Q: How can a nanobody cover exposed hydrophobic side chains while also satisfying the acidic groups and backbone around them? That is the problem at this site on the UPF0102 protein SAMN04487977_10139, from Spirochaetota.

Target: MNTKQIGDNGENRAVEYLISNGFAIIERNWRTKGGEVDIIAFKNDTIVFVEVKTLPNGTIDMIQRELNYQKRQRIIKTSKRFLLKHRQYSNSYIRFDVIVIDMPGLEPVYHIENAFTE

Starting nanobody, numbered sequentially rather than by an antibody scheme: EVQLVESGGGVVQPGGSLRLSCAASGFTFSNAVMAWYRQAAGIERELIASISSSGVPYYVDSVKGRFTISRDNSENTMYLQMNSLRAEDTGLYYCARIDLDYSFKYYWGQGTLVTVSS

The predicted pose of the binder on its target:
């Protein structure tokens, strides 16, 4: 599989994981001119902005590097725009999660809750 | 207070075996990703093996097939069985707890020395 196919496969598996764990999927690949969010999900009065990272050759030490400061800031900015356009979530709790796919040493779909904060 | 206490280090001849233990307290051990790091003289600590909360292991290539990481969640203890030891395995072995959430925090033991020499 090439890099794009690996990423698309990982996002589909992350969606299936989230659904099986009781999340409602609100959006996928939600984009603005300033950034994108891979998955937007909802559970227990919490809106969750999810970044998916497929890391078949990664180590635990690489997770933080894959989610660098600029990437985190773009996700946060994009999430704020989503919330402005979707006022029904204005009183919901907000969370930023990462789902890691196929990294050696973790489960094949590994969910990191609260992977970063604003 | 998080505490990690390593034991089992010592002097061994090439080809020998050692079993390291890491006794953990002050946190919910069964939820943690745990790892062994090694530090040789003049070198940064390097990851050698990790184990997820559900027991999925990872090994760097230089120890794969020779070392086995395991955990006993009922005893809050992680182990490293080291077989076929080589001179290059000499170093200070650290137990680590790794938080993958927003903190990205590592908690370290004091280390246990392994010396492989004739």

A: The target offers nonpolar I60, I63, L106 and I112, acidic D61 and E107, and a loop running from E113 to T117. All structures and binding effects here are computed predictions, not laboratory measurements. Each variant is built on and compared with the reference, the best design so far.

Q: True or false: S50L, in the binder's CDR2, would favor binding.

A: False; it is predicted to disfavor binding. Serine only grazes target I60, and the leucine variant cannot be placed reliably, so contacts do not explain the loss.

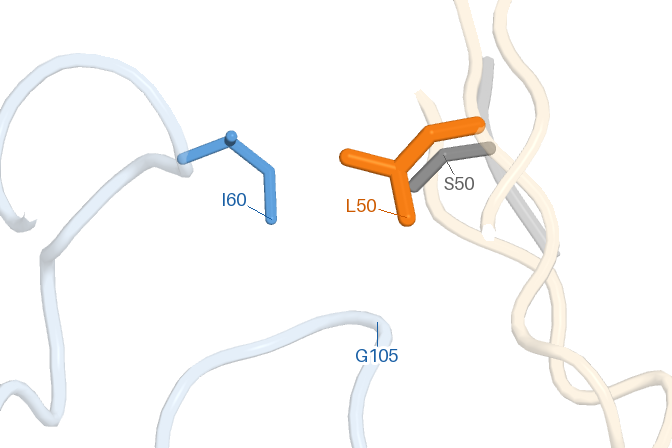
S50L with target I60 and G105, showing the old side chain in gray, the new in orange and target residues in blue. Each close-up shows one of several predicted models, with close polar atoms joined by dashes; some don't hold up in repeat predictions, and the text doesn't count them.

Q: Does Y102G, in CDR3, bind less well than the reference?

A: Yes, less well in the prediction. Tyrosine rests against target F116 and T117, while its backbone hydrogen-bonds to those of N114 and A115. The variant's pose is uncertain, but glycine removes the ring and may loosen that pairing.

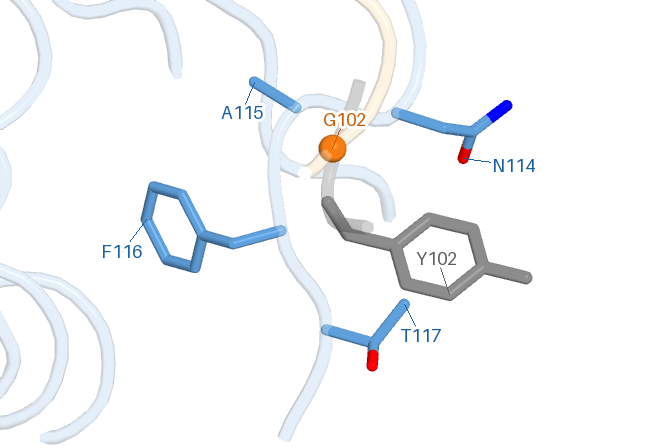
Y102G with target N114, A115, F116 and T117.

Q: Does D101F still hold onto the target as well?

A: No, its modelled hold is weaker. This CDR3 aspartate skims target residues I112 through A115. No dependable pose emerges with phenylalanine, which may be too bulky there.

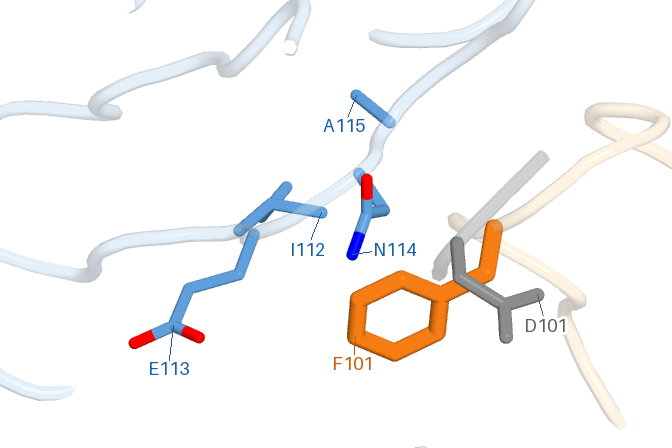
D101F with target I112 through A115.

Q: Is S52E a stronger binder than the reference?

A: No, it is predicted to be weaker. This CDR2 serine touches target L106 and hydrogen-bonds to E107. Glutamate's placement is unresolved, but it would probably replace that bond with repulsion between two acids.

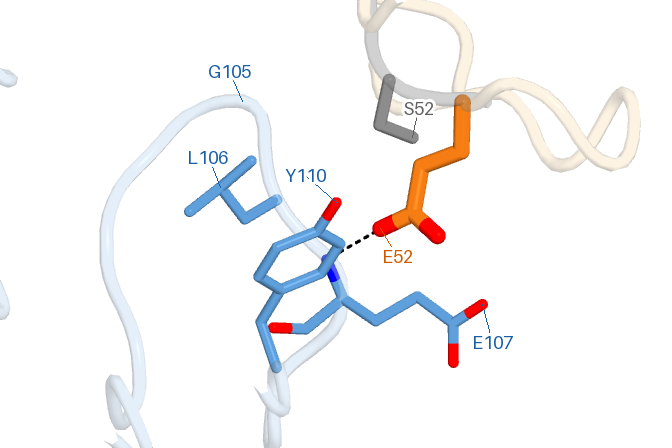
S52E with target G105, L106, E107 and Y110.

Q: Does Y102R improve binding?

A: No, computed binding declines, and no trustworthy pose results. Since glycine also falls short, tyrosine's aromatic ring may be what suits target F116 and T117.

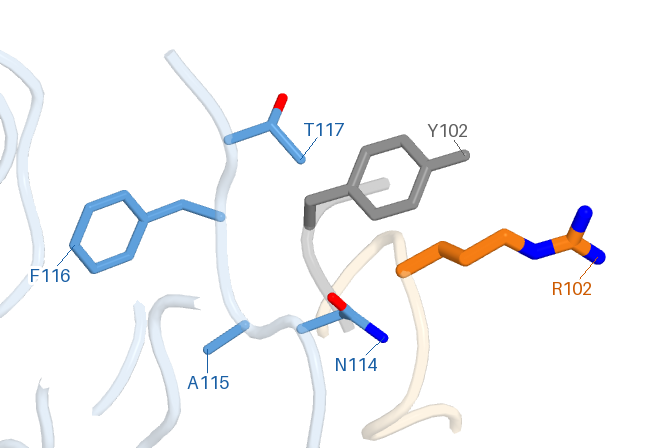
Y102R with target N114 through T117.

Q: True or false: S50Y would favor binding.

A: False; predicted binding is about the same, so serine stays. Tyrosine reaches further, lying against target I60 and G105 and hydrogen-bonding to the P104 backbone. Binder L100 gains contact with target I60, but binder Y106 loses its bond to target D61, perhaps cancelling the gains. Size alone therefore seems not to explain leucine's result.

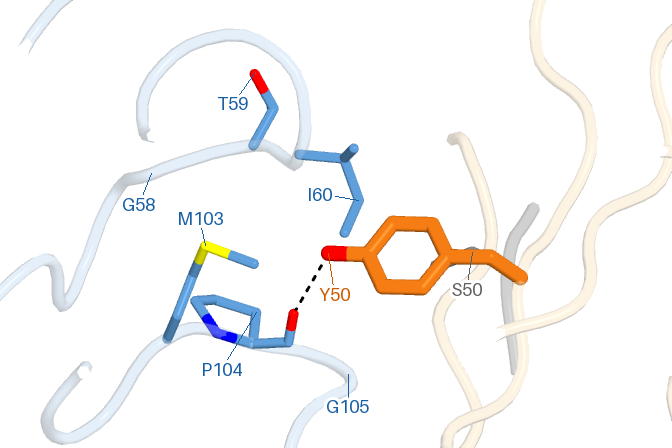
S50Y with target residues including I60, P104 and G105.

Q: Does V56T, in CDR2, bind less well?

A: Yes, it is expected to. Valine lies across target G105, L106 and E107. Threonine gives no reliable pose, but its similar shape suggests that trading a methyl for a hydroxyl is the cost.

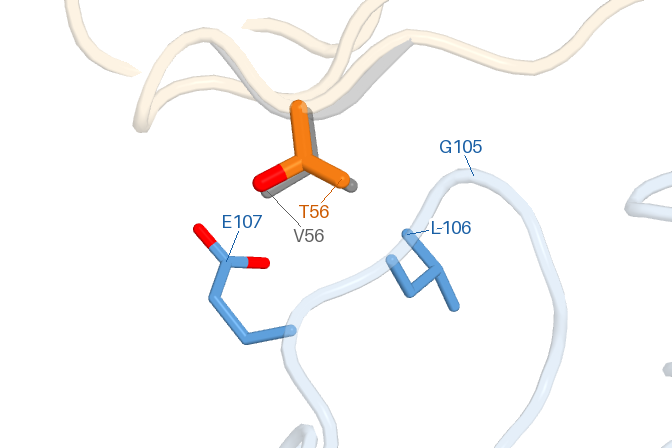
V56T laid onto the earlier design's pose, with target G105, L106 and E107.

Q: Does V33I, in CDR1, hold on as well as before?

A: Yes, and far better in the prediction, making it the new reference. Valine hardly reaches target I60, L106 and Y110, whereas isoleucine settles against L106 and Y110. Its extra carbon probably fills a hydrophobic gap.

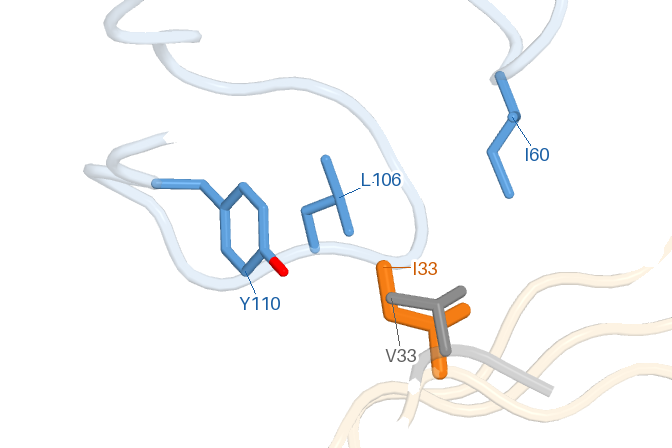
V33I with target I60, L106 and Y110.

Q: Is I98T, in CDR3, a stronger binder?

A: No, it is modelled as far weaker. Both side chains contact target I60, so the likely penalty is a polar hydroxyl against a nonpolar surface. New contacts from binder Y58 to target T59, and from binder F104 to target Q64 and L67, do not compensate.

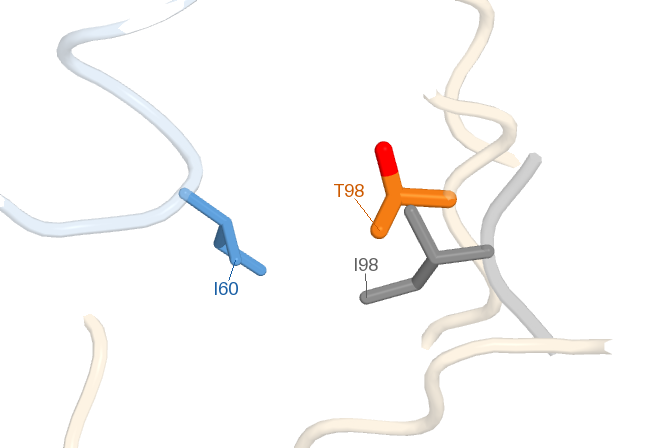
I98T with target I60.

Q: Compared with the reference, does S52G improve binding?

A: No, predicted binding declines sharply. Glycine gives up serine's contact with target L106 and hydrogen bond to E107, merely brushing G105. Binder V56 also loses target L106, though binder Y58 gains target T59. Together with S52E, this suggests the hydroxyl matters.

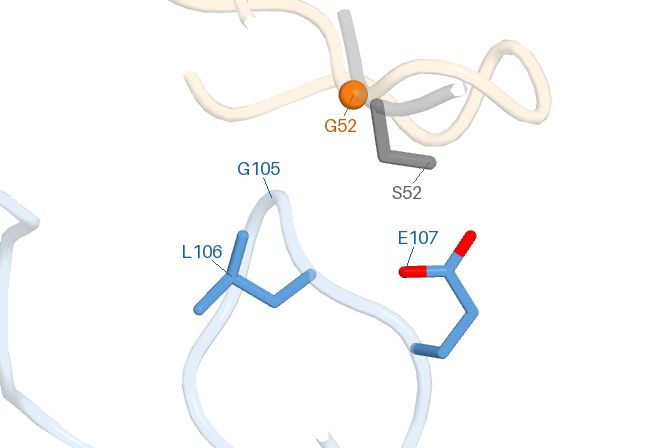
S52G with target G105, L106 and E107.

Q: True or false: V56L would favor binding.

A: False; it is expected to disfavor binding. Contact shifts from target G105 and L106 to L106 and E107, and binder I33 loses its packing against target Y110. Being hydrophobic is apparently not enough, as the longer side chain may disturb the fit nearby.

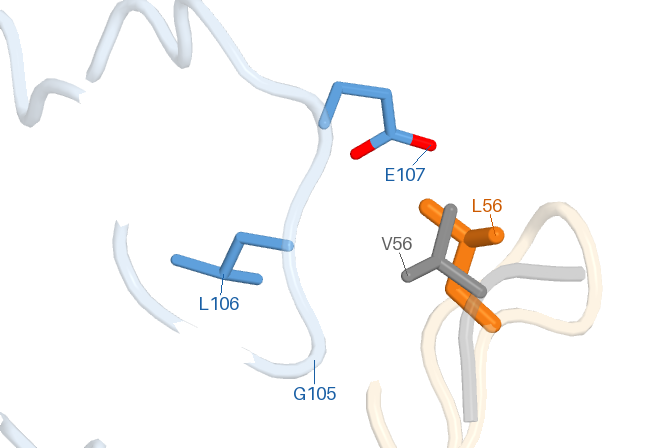
V56L with target G105, L106 and E107.

Q: Does D101S bind less well than the reference?

A: No, it is predicted to bind better, and joins V33I in the reference. Serine, like aspartate, only skims target I112 through A115. However, binder S103 gains a backbone hydrogen bond with target A115 and binder F104 meets target I63, although binder Y102 leaves target F116. A small, neutral residue may let CDR3 settle in a way that aspartate and phenylalanine do not.

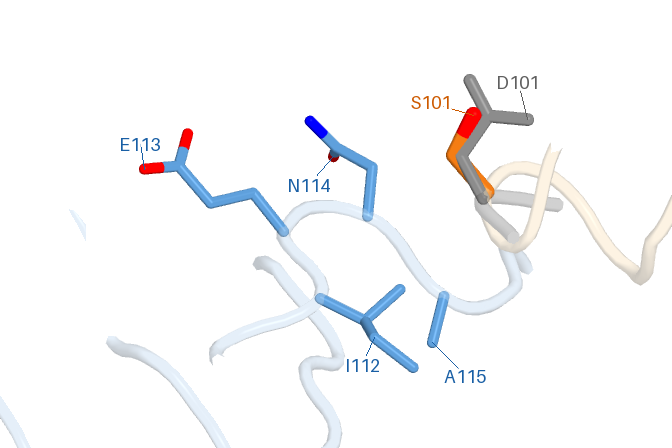
D101S with target I112 through A115.

Q: Does Y58N, in CDR2, keep as good a hold?

A: No, its computed hold is weaker. Tyrosine covers target T59 and P104; asparagine keeps P104 and hydrogen-bonds to the G58 and P104 backbones. Despite other gains, binder I33 loses target Y110 and binder V56 loses target L106. The added bonds apparently do not repay the lost packing.

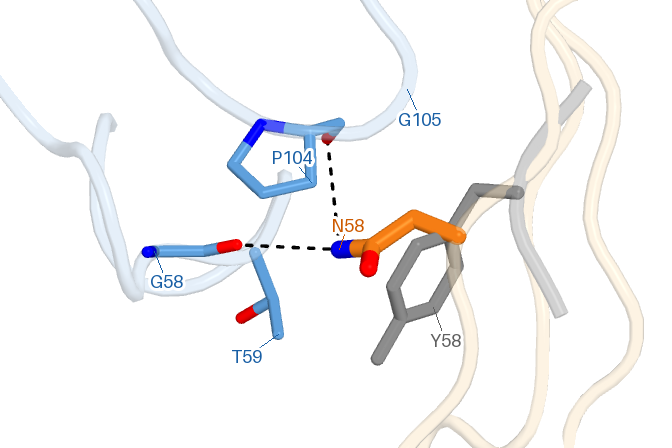
Y58N with target G58, T59, P104 and G105.

Q: With D101S now present, is I98T a stronger binder?

A: No, it is again predicted to be weaker. Threonine now scarcely reaches target I60, and binder Y102 loses target T117. New contacts, including binder Y37 with target D61, do not seem to replace isoleucine's nonpolar packing.

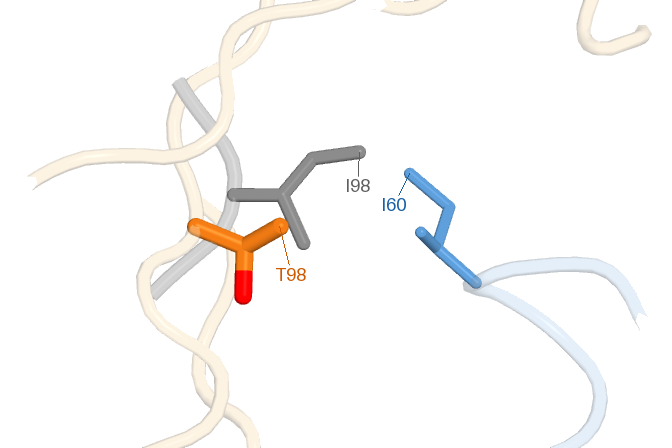
I98T with target I60.

Q: Does P57I, in CDR2, improve binding?

A: Yes, modelled binding improves, and the mutation is carried forward. Neither residue does more than graze target G105, so the benefit looks indirect. Binder Y37 gains packing against target D61, and binder L100 against target I63 and Y110. Releasing proline's backbone constraint may let the nanobody seat better.

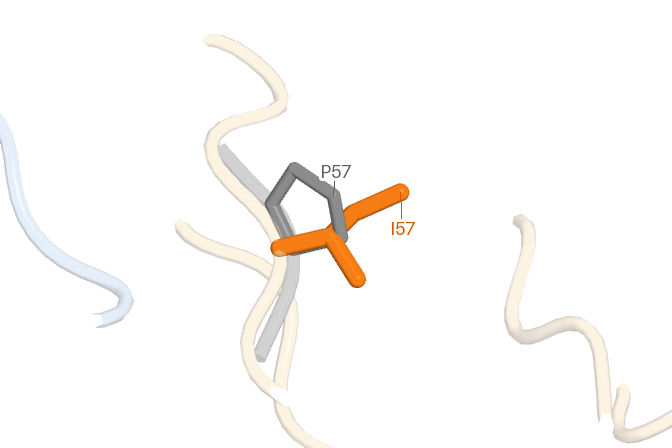
P57I, with no target residue close enough to be drawn.

Q: True or false: F104R, in CDR3, would favor binding.

A: False; the prediction is that it disfavors binding. Phenylalanine leans on target I63 and Q64. Arginine keeps Q64 and bonds to the target's A115 backbone, but loses I63 and approaches R72, a probable source of repulsion. Binder Y102 and S103 also lose their backbone bonds to target A115.

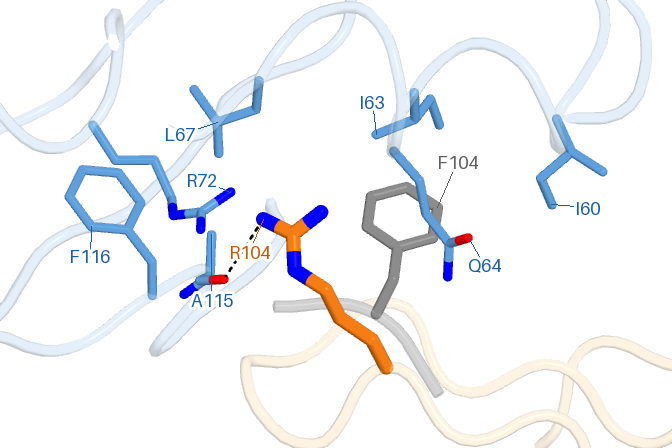
F104R with target residues including I63, Q64, R72 and A115.

Q: Does V56R bind less well than the reference?

A: Yes, less well as modelled. Arginine retains valine's contacts with target G105, L106 and E107 and adds P108, so contacts alone do not explain it. Confining a long, charged side chain may be costly.

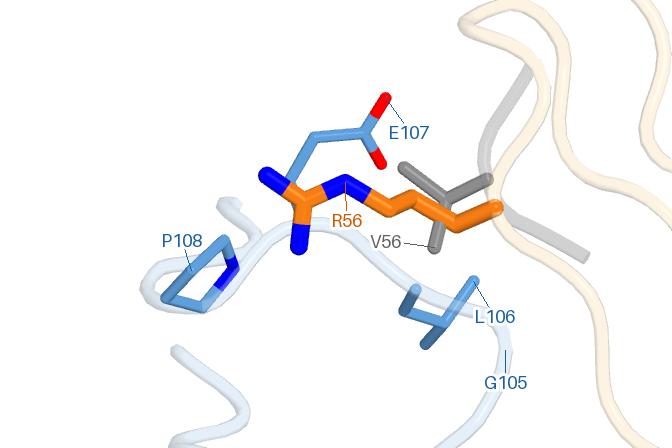
V56R with target G105 through P108.

Q: Does L100I, in CDR3, still hold on as well?

A: No, its predicted hold is far weaker. Leucine spans target I60, I63, Y110 and I112, while isoleucine keeps only Y110 and I112. Binder Y102 also loses its backbone bond to target A115. Branching closer to the backbone probably leaves the target's helix out of reach.

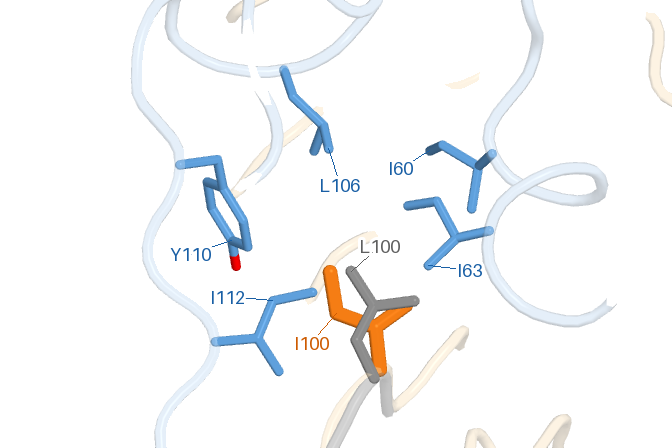
L100I with target I60, I63, L106, Y110 and I112.

Q: Which design ranks highest overall?

A: V33I/P57I/D101S, which has a confidently modelled interface and is predicted to bind far better than the start.

Its sequence: EVQLVESGGGVVQPGGSLRLSCAASGFTFSNAIMAWYRQAAGIERELIASISSSGVIYYVDSVKGRFTISRDNSENTMYLQMNSLRAEDTGLYYCARIDLSYSFKYYWGQGTLVTVSS

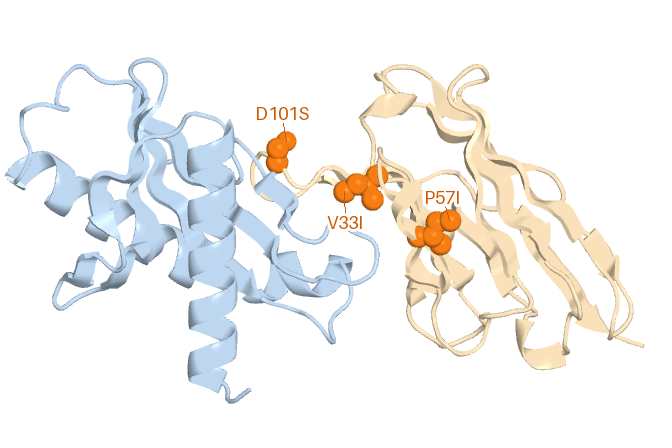
The whole complex, with the target pale blue, the binder pale orange and the V33I/P57I/D101S side chains as orange spheres.

Q: What does this target want from a binder?

A: The predictions favor closely fitted aliphatic side chains at the center: binder I33, I98 and L100 against the patch formed by target I60, I63, L106, Y110 and I112. Around them, they favor compact V56 and aromatic Y58, Y102 and F104 on the binder.

The target's acids take hydrogen bonds from hydroxyls, E107 from binder S52 and S54, and D61 from binder Y37 and Y106. The backbone of target N114 and A115 pairs with CDR3 at Y102 and S103. Small, neutral serine at binder position 101 and isoleucine in place of proline at 57 appear to help indirectly.

On the binder, the predictions disfavor threonine at 56 or 98, longer side chains at 56, leucine at 50, phenylalanine at 101 and altered branching at 100. They also argue against giving up the hydroxyl at 52 or the rings at 58, 102 and 104, and against placing a positive charge beside target R72.